# Mutating a nanobody against the methyltransferase CbiT

The surface this nanobody covers lies on CbiT, the decarboxylating subunit of an archaeal precorrin-6Y C5,15-methyltransferase. It spans the edge of a β-sheet and a neighboring short helix, and is rich in charged side chains. All structures and binding effects described here are computed; nothing has been measured.

Target: MPQVTFQKIQLWWYGVNRCFGIADNEFIRGKVPMTKEEVRAIILHRLRLNRNSIVADIGAGTGSLSIEAALLASEGRVYAVEKSSEAIGILKANIDKFGADNIEVIHGEAPEALESLPRLDRVIVGGSSGKIEDIINGAKEKLRPGGRIVVSLITLENLCTAFKVLEGSFESEVSEIIVAKAEKLGKYKSLRARNPVFIVSGEIQ

Starting nanobody: EVQLVESGGGLVQTGDSLRLSCAASGSISDDNAVAWFRQAPGKQRELVARVGTNGRTEYADFAKVRFTISRDTAKQTVYLQMSSLRPEDTAVYYCAVFPSGKAYWGQGTQVTVSS

Here is the predicted structure of the unmutated complex.
């Protein structure tokens, strides 16, 4: 007898056929903040994922970055670290929806929650944690030589902290990403800018 | 507070097998990762084997063929089956459990492998 339901088969076919470019509205979101698709694409590009990459997504939220990374690194693993119980529920629902069975959910707070992880190839850091320096230092200890980190930030204070912490151990770069989207204004369209996002990325030496 | 007690260590010969056990005080569940680490004299503590929250196992390169981690949530026990032991496996072996990702360690059990 088949052990796989019809819906589970469809989820596997979805994952096999599309590994990048999931639209924002395809994710289950609720009230959980989510990295928007334009910024998500840049973060995933900066990771330089290999098919077998071992990735940690710190502050996974809805799981949008975890899921797209897991589909791209289909022979690897993603550790999605998230402290919020509400976000964990949505994260798990999205994992099931997209059939990303190479994601392990870690319900806990970084940097302490990183202790259970194996060595990593790639680290994504997001969210609004006041522990950015400690999180980056924990990631340094877990990254293999030649590993990469990508940090997304919205405040100048966190940008300055992240840049300074990375400068000592990483060959790094900083970008500011500004996205404006067209929206209807009556019978016309106008552009509406979103808040800027800073991306600090680097390769550990 | 999580309490872990390892057992099953001892002095064995090259090529022997051992099974390590780790009794826990109620923190072993499908939602928590569990692991074995080891520390040889003068060396850093290193991962031996891990069972993740998704039930997948991971092994250090030296352990992939020779060692097997398992857990029994009903008995609140983590096991490490070790085979084809070599002198290089001599170390203190530590059980660890990661409720909410935070590590809790046992006191360790000594494994000594003689030639």
């Amino acid at each position: 007898m088949p052990q796989v339901t019809f819906q589970k088969i469809q989820l596997w076919w979805y994952g096999v056929n599309r590994c990048f470019g999931i639209a924002d509205n395809e994710f289950i979101r609720g009230k959980v903040p989510m990295t928007k698709e334009e910024v998500r694409a840049i973060i995933l590009h900066r990771l330089r994922l290999n098919r077998n990459s071992i990735v940690a997504d710190i502050g996974a939220g809805t799981g949008s970055l975890s899921i797209e990374a897991a589909l791209l690194a289909s022979e690897g693993r993603v550790y999605a670290v998230e402290k919020s119980s509400e976000a964990i529920g949505i994260l798990k629902a999205n994992i099931d929806k997209f059939g990303a069975d190479n994601i392990e959910v870690i319900h806990g707070e970084a940097p302490e929650a990183l202790e259970s992880l194996p060595r990593l190839d790639r680290v994504i850091v997001g969210g609004s944690s006041g522990k950015i320096e400690d999180i980056i230092n924990g990631a340094k200890e877990k990254l293999r030589p030649g590993g990469r980190i990508v940090v997304s930030l919205i405040t100048l204070e966190n940008l300055c902290t992240a840049f300074k912490v990375l400068e000592g151990s990483f060959e790094s770069e900083v970008s500011e990403i500004i996205v404006a989207k067209a929206e209807k204004l009556g019978k016309y369209k106008s552009l509406r800018a979103r808040n800027p996002v800073f991306i600090v990325s680097g390769e550990i030496q | 507070e999580v309490q872990l007690v390892e057992s099953g260590g001892g002095l064995v010969q090259t090529g022997d097998s051992l099974r390590l056990s780790c009794a826990a005080s109620g923190s072993i569940s499908d939602d928590n990762a569990v692991a074995w680490f080891r520390q040889a004299p003068g060396k850093q503590r290193e991962l031996v084997a891990r069972v993740g929250t998704n039930g997948r196992t991971e092994y250090a390169d030296f352990a992939k063929v020779r060692f097997t981690i398992s857990r029994d949530t009903a008995k609140q026990t983590v096991y490490l089956q070790m085979s084809s032991l070599r002198p290089e496996d001599t170390a203190v072996y530590y059980c660890a459990v990661f409720p909410s990702g935070k590590a809790y360690w046992g006191q360790g059990t000594q494994v000594t492998v003689s030639s």

Numbering is sequential along each chain and follows no antibody scheme. The nanobody's CDR2 loop lies against the target's strand residues Arg77, Tyr79 and Glu104, while CDR3 meets Glu115 and Ser116 on the helix. Mutations are always in the binder, and each mutant is built on and compared with the best design so far.

1. The first mutant combines Asn32Tyr in CDR1 with Glu58Asp in CDR2. Asn32 has no lasting target contact; Glu58 lies against the target's Arg77, forms a salt bridge with it and hydrogen-bonds to Tyr79. The modelled interaction gets stronger, and both mutations are kept. Tyr32 stays clear, while the shorter Asp58 retains both polar links and meets the target's Pro118, though it nears the like-charged Glu104. Binder Asp61 gains a salt bridge to target Arg144. A shifted fit may explain the gain, but neither mutation is tested alone.

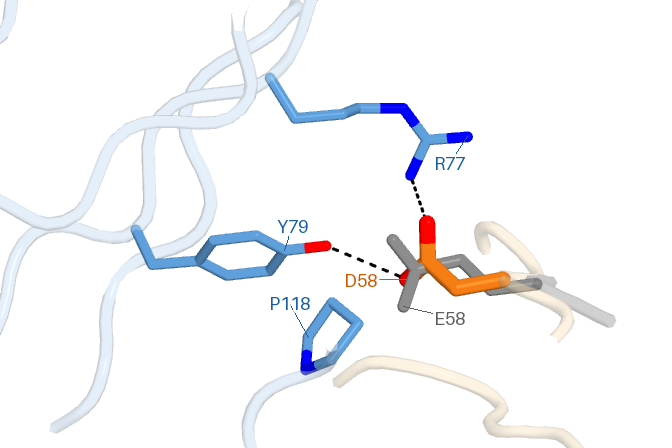
Glu58Asp beside Arg77, Tyr79 and Pro118, with the old side chain gray, the new one orange and target residues blue. The close-ups each come from a single predicted structure, whose polar contacts are dashed; some don't hold up in repeat predictions, and the text doesn't count them.

2. Thr57Trp and Asp58Asn alter neighbors in CDR2. Thr57 hydrogen-bonds through its backbone to the target's Arg77, the salt-bridge partner of Asp58. This mutant is a far poorer predicted binder, with no reliable placement on the target. Asparagine cannot form the salt bridge, and tryptophan may distort the loop; either could be responsible.

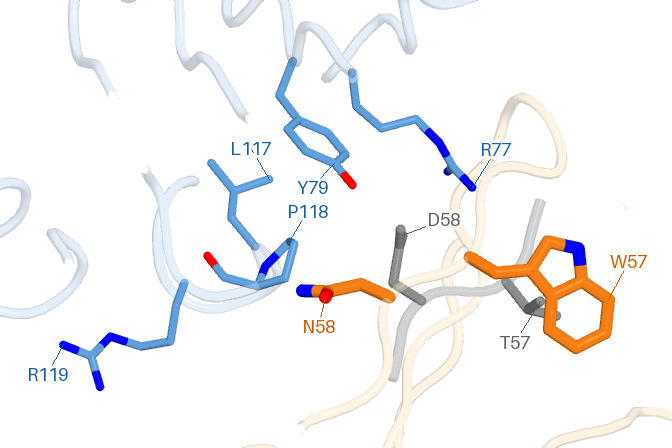
Thr57Trp and Asp58Asn overlaid on the earlier pose, near target Arg77, Tyr79 and Pro118.

3. Thr57Leu revisits the residue whose backbone holds target Arg77, alongside Pro99Lys at a CDR3 position with no steady contact. The modelled interface deteriorates sharply, and the pose becomes uncertain. Both β-branched threonine and rigid proline may help shape their loops.

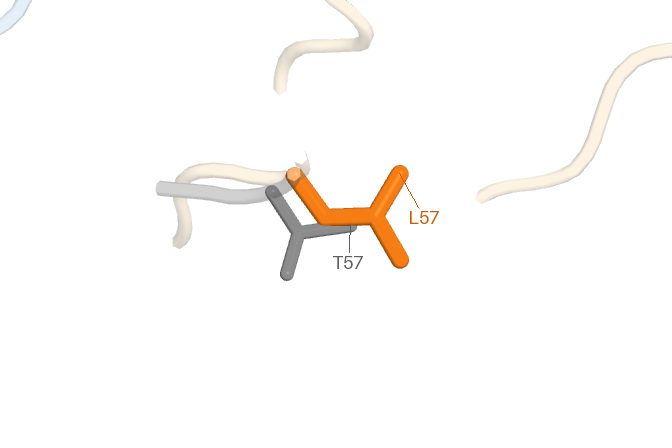
Thr57Leu, with no target residue close enough to draw.

4. Next, Thr57Trp is paired with Gly101Asp. Thr57 supplies the backbone bond to target Arg77, and Gly101 in CDR3 grazes the target's His107, Glu112 and Ala113. The mutant badly underperforms in silico and finds no convincing pose. Replacing Thr57 is the common thread with the previous two mutants, although an aspartate near target Glu112 could also be repelled.

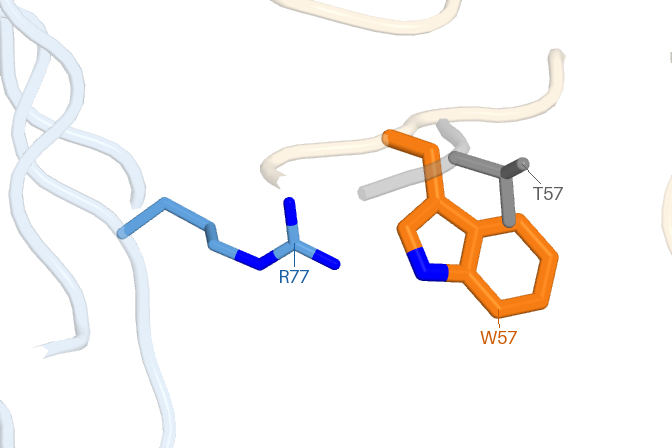
Thr57Trp overlaid on the earlier pose, beside target Arg77.

5. Gly101Ala and Ala103Arg enlarge two CDR3 residues: Gly101 skims the target's His107, Glu112 and Ala113, and Ala103 brushes Glu115. The result is a poorer predicted binder. Ala101 loses the glycine's light contacts, and Arg103 only brushes target Glu115, so its positive charge apparently earns little.

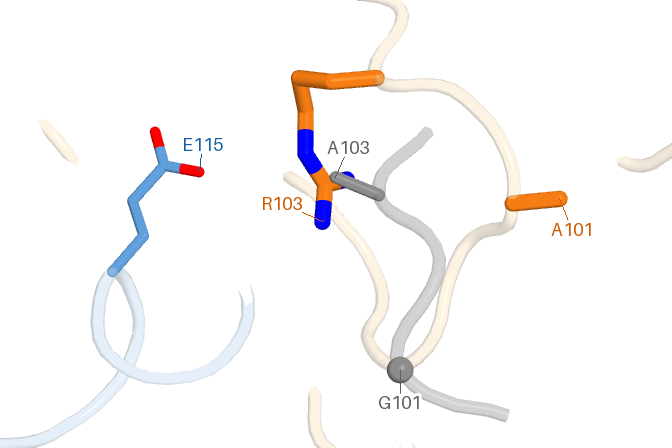
Gly101Ala and Ala103Arg near target Glu115, with the old binder overlaid on the new pose.

6. Arg56Leu in CDR2 comes with Ser100His in CDR3. Arg56 hydrogen-bonds to the backbone of target Asp101 but presses against the equally positive Arg77; Ser100 lightly touches the target's His107 and Gly108. The modelled interface improves, and both mutations carry forward. Leu56 still rests on Arg77, and His100 also grazes target Glu109. Binder Thr53 and Asn54 gain hydrogen bonds to the backbone of target Val105 and Ile103, respectively. Relief of charge repulsion is a plausible reason, though the histidine may contribute.

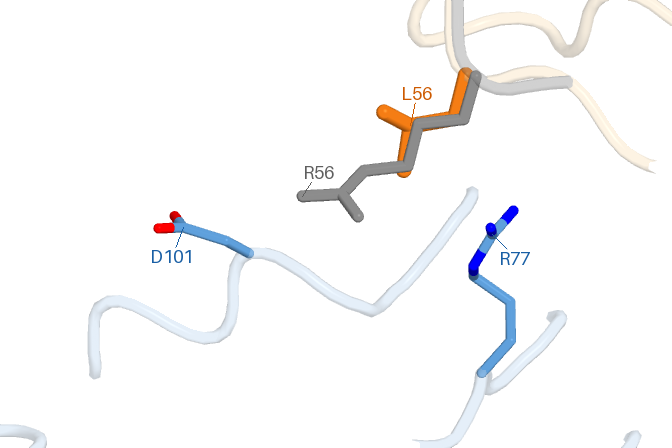
Arg56Leu beside target Arg77 and Asp101.

7. Lys102Tyr replaces a CDR3 residue with no persistent target contact. The modelled interaction gets weaker, even though Tyr102 now lies against the target's Glu112. Perhaps the lysine's charge suits this acidic patch from a distance better than an aromatic ring does up close.

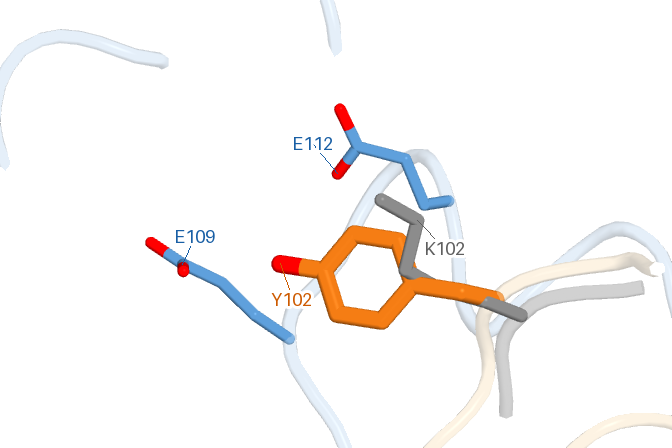
Lys102Tyr near target Glu109 and Glu112.

8. Gly101Met alone changes the glycine that skims the target's Ile106, His107, Glu112 and Ala113. This mutant underperforms in silico. Met101 merely grazes target Glu109, suggesting that a side chain here keeps the loop from settling close.

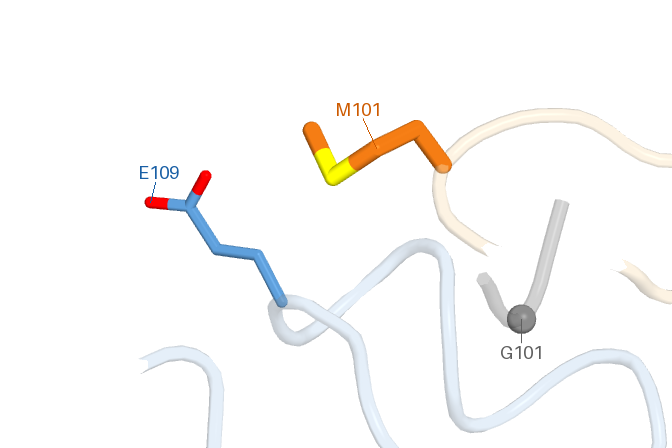
Gly101Met near target Glu109, with the old binder overlaid on the new pose.

9. Arg50Met changes a CDR2 residue that forms a salt bridge with target Glu104, leans on Ser116 and hydrogen-bonds to its backbone. Predicted binding is far weaker, and no dependable pose emerges. Methionine offers length but neither charge nor hydrogen-bond donors, which are probably what link the target's strand and helix.

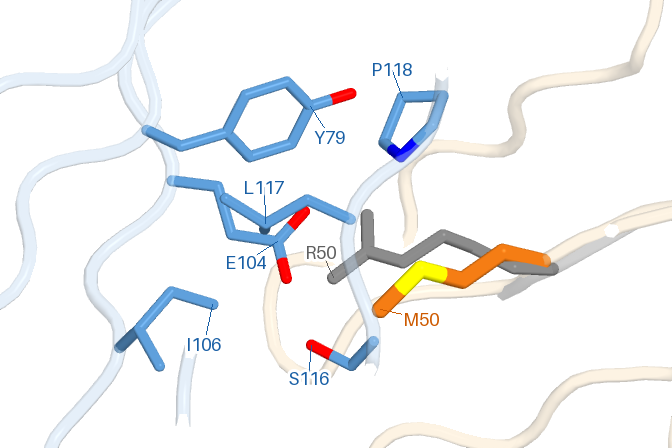
Arg50Met overlaid on the earlier pose, near target Tyr79, Glu104 and Ser116.

10. Asn54Leu removes a CDR2 amide; the asparagine rests on target Glu104 and hydrogen-bonds to the backbone of Ile103. The modelled interface deteriorates greatly. Leu54 still touches Glu104, but the Ile103 bond is gone, as are binder Thr53's bonds to target Val105 and the Glu104 side chain. Asparagine seems to hold this turn in register with the strand.

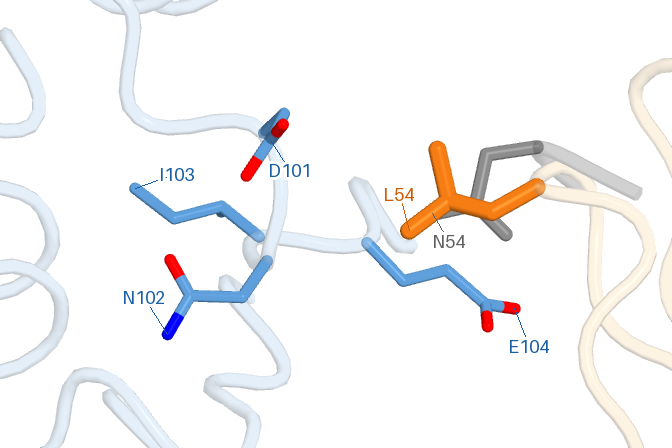
Asn54Leu beside target Ile103 and Glu104.

11. Phe98Leu and His100Glu both fall in CDR3. Phe98 covers the target's Glu115 and Ser116, while His100 grazes His107, Gly108 and Glu109. Together they give a much poorer predicted binder. Leu98 reaches only Ser116, Glu100 lies against His107, and binder Thr53 loses part of its hold on target Glu104. Reduced helix coverage and added negative charge near an acidic surface are both plausible causes.

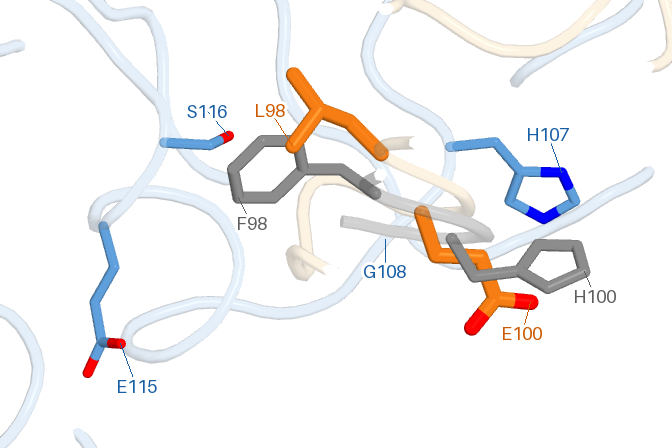
Phe98Leu and His100Glu with target His107, Gly108, Glu115 and Ser116.

12. Gly52Arg and Gly101Asn put side chains on two glycines. Gly52 in CDR2 just meets target Glu104, and Gly101 skims the target's His107 and nearby residues. The modelled interaction becomes far weaker, with no trustworthy pose. Arginine would complement Glu104 in charge, but there may be no room for it, or for the asparagine.

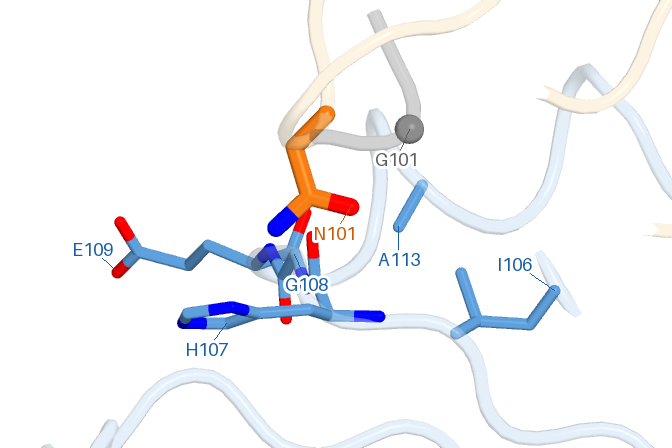
Gly101Asn overlaid on the earlier pose, near target Ile106, His107 and Ala113.

13. Gly101Glu places an acid where glycine lightly meets the target's Ile106, His107, Glu112 and Ala113. The mutant is a poorer predicted binder. Glu101 makes no lasting contact, and a new salt bridge from binder Arg45 to target Glu115 does not compensate. Since neutral methionine also does worse here, bulk or lost backbone freedom is a likelier explanation than charge alone.

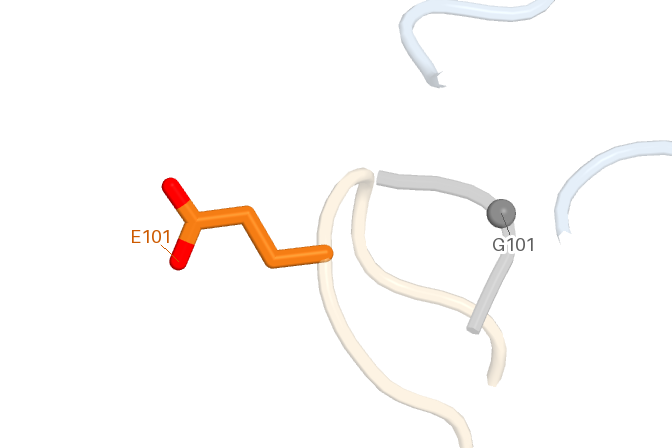
Gly101Glu, with the old binder overlaid on the new pose and no target residue near enough to draw.

14. Ala33Val enlarges a CDR1 residue that only grazes target Glu104. It outperforms the best design so far in silico and is kept. Val33 settles against target Ser116, and binder Arg50 now reaches target Pro118, although binder Asn54 loses its bond to target Ile103. The extra methyl groups probably fill a small gap beside the helix.

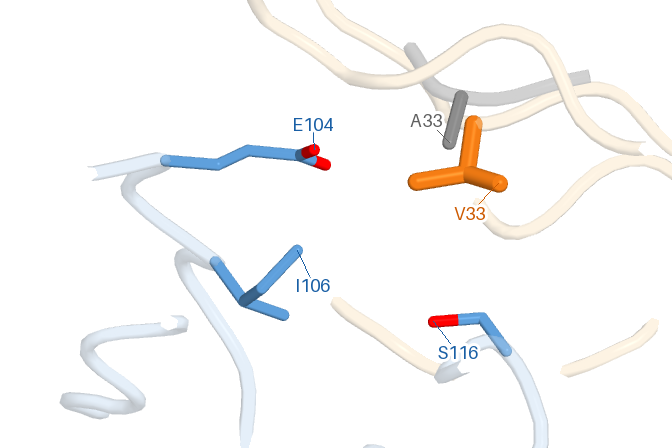
Ala33Val among target Glu104, Ile106 and Ser116.

15. Asn54Ser shortens the residue resting on target Glu104, and Phe98Tyr adds a hydroxyl to the ring covering target Glu115 and Ser116. The modelled interface deteriorates markedly. Tyr98 keeps that coverage and hydrogen-bonds to Glu115, but Ser54 loses contact, binder Val33 leaves Ser116, and binder Thr53 releases target Val105. The echo of Asn54Leu points toward position 54, without clearing the tyrosine.

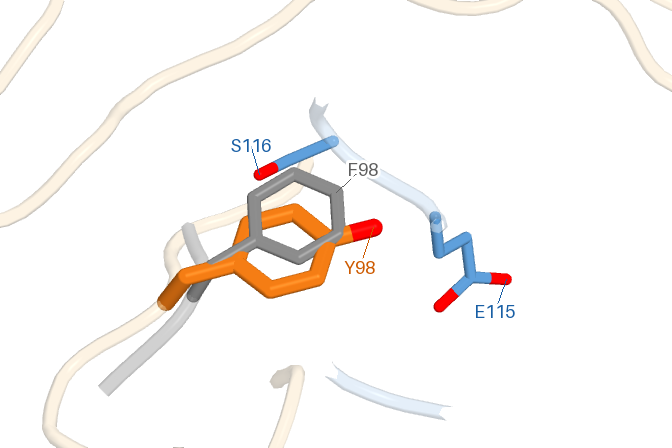
Phe98Tyr beside target Glu115 and Ser116.

16. Arg50Thr puts a short polar residue in place of the arginine that spans the target's Glu104, Ser116 and Pro118. Predicted binding weakens greatly, and the placement is unreliable. Threonine can donate a hydrogen bond but presumably lacks the necessary reach and charge.

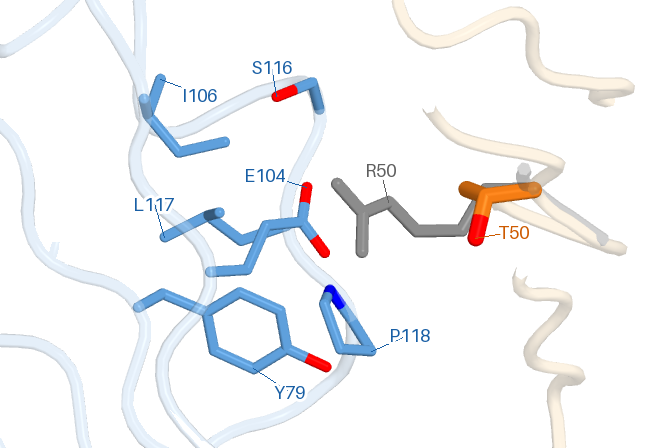
Arg50Thr overlaid on the earlier pose, near target Glu104, Ser116 and Pro118.

17. Arg50Tyr offers an aromatic ring to the arginine's target partners, Glu104, Ser116 and Pro118. This mutant falls far behind in silico, again without a settled pose. All the replacements tried here are neutral, so the charged guanidinium group appears to matter more than size or polarity alone.

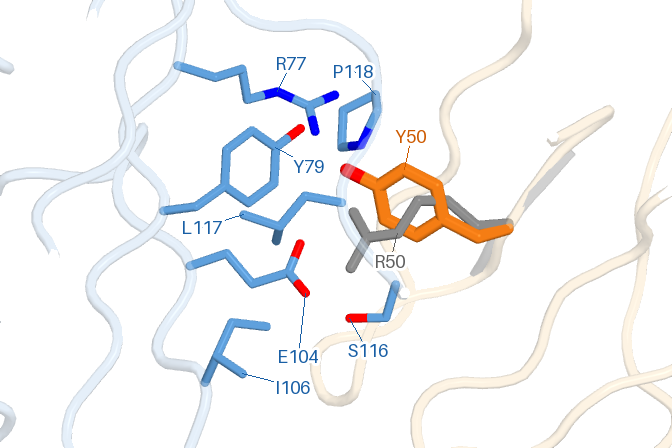
Arg50Tyr overlaid on the earlier pose, near target Tyr79, Glu104 and Ser116.

The best design overall is mutant 14, carrying Asn32Tyr, Ala33Val, Arg56Leu, Glu58Asp and Ser100His. It is a far better predicted binder than the start, with a confidently modelled interface.

Final nanobody: EVQLVESGGGLVQTGDSLRLSCAASGSISDDYVVAWFRQAPGKQRELVARVGTNGLTDYADFAKVRFTISRDTAKQTVYLQMSSLRPEDTAVYYCAVFPHGKAYWGQGTQVTVSS

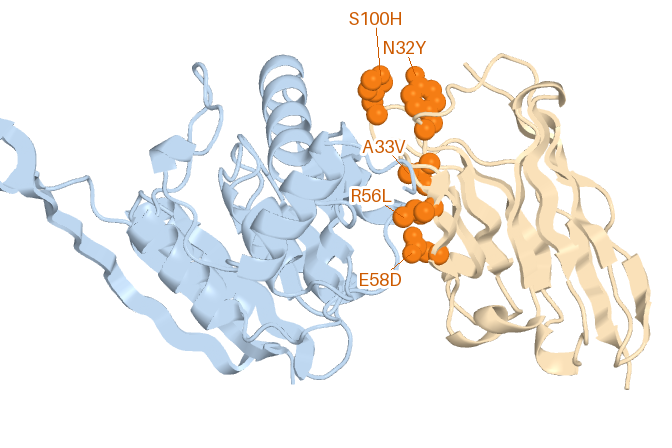
The final complex, with the target pale blue, the binder pale orange and the mutated side chains as orange spheres.

On this target, the predictions favor a polar grip on the strand around Glu104, with binder Arg50 supplying positive charge, Thr53 hydrogen bonds and Asn54 a close fit. Beside target Arg77, they favor a neutral Leu56 and an acidic Asp58, though each arrived with another mutation. Target Ser116 suits compact hydrophobic contact from binder Val33 and the ring of Phe98. At the rim, binder Leu47 meets target Pro118, binder Asp61 pairs with target Arg144, and binder His100 rests on target His107.

The predictions disfavor neutral replacements for the binder's Arg50, a side chain at Gly101, leucine at Asn54 and tyrosine at Lys102. Changes to its Gly52, Thr57, Phe98 and Pro99 also warrant caution, although these were tried only in pairs. Above all, an added contact is not expected to help if the grip on the target's strand loosens with it.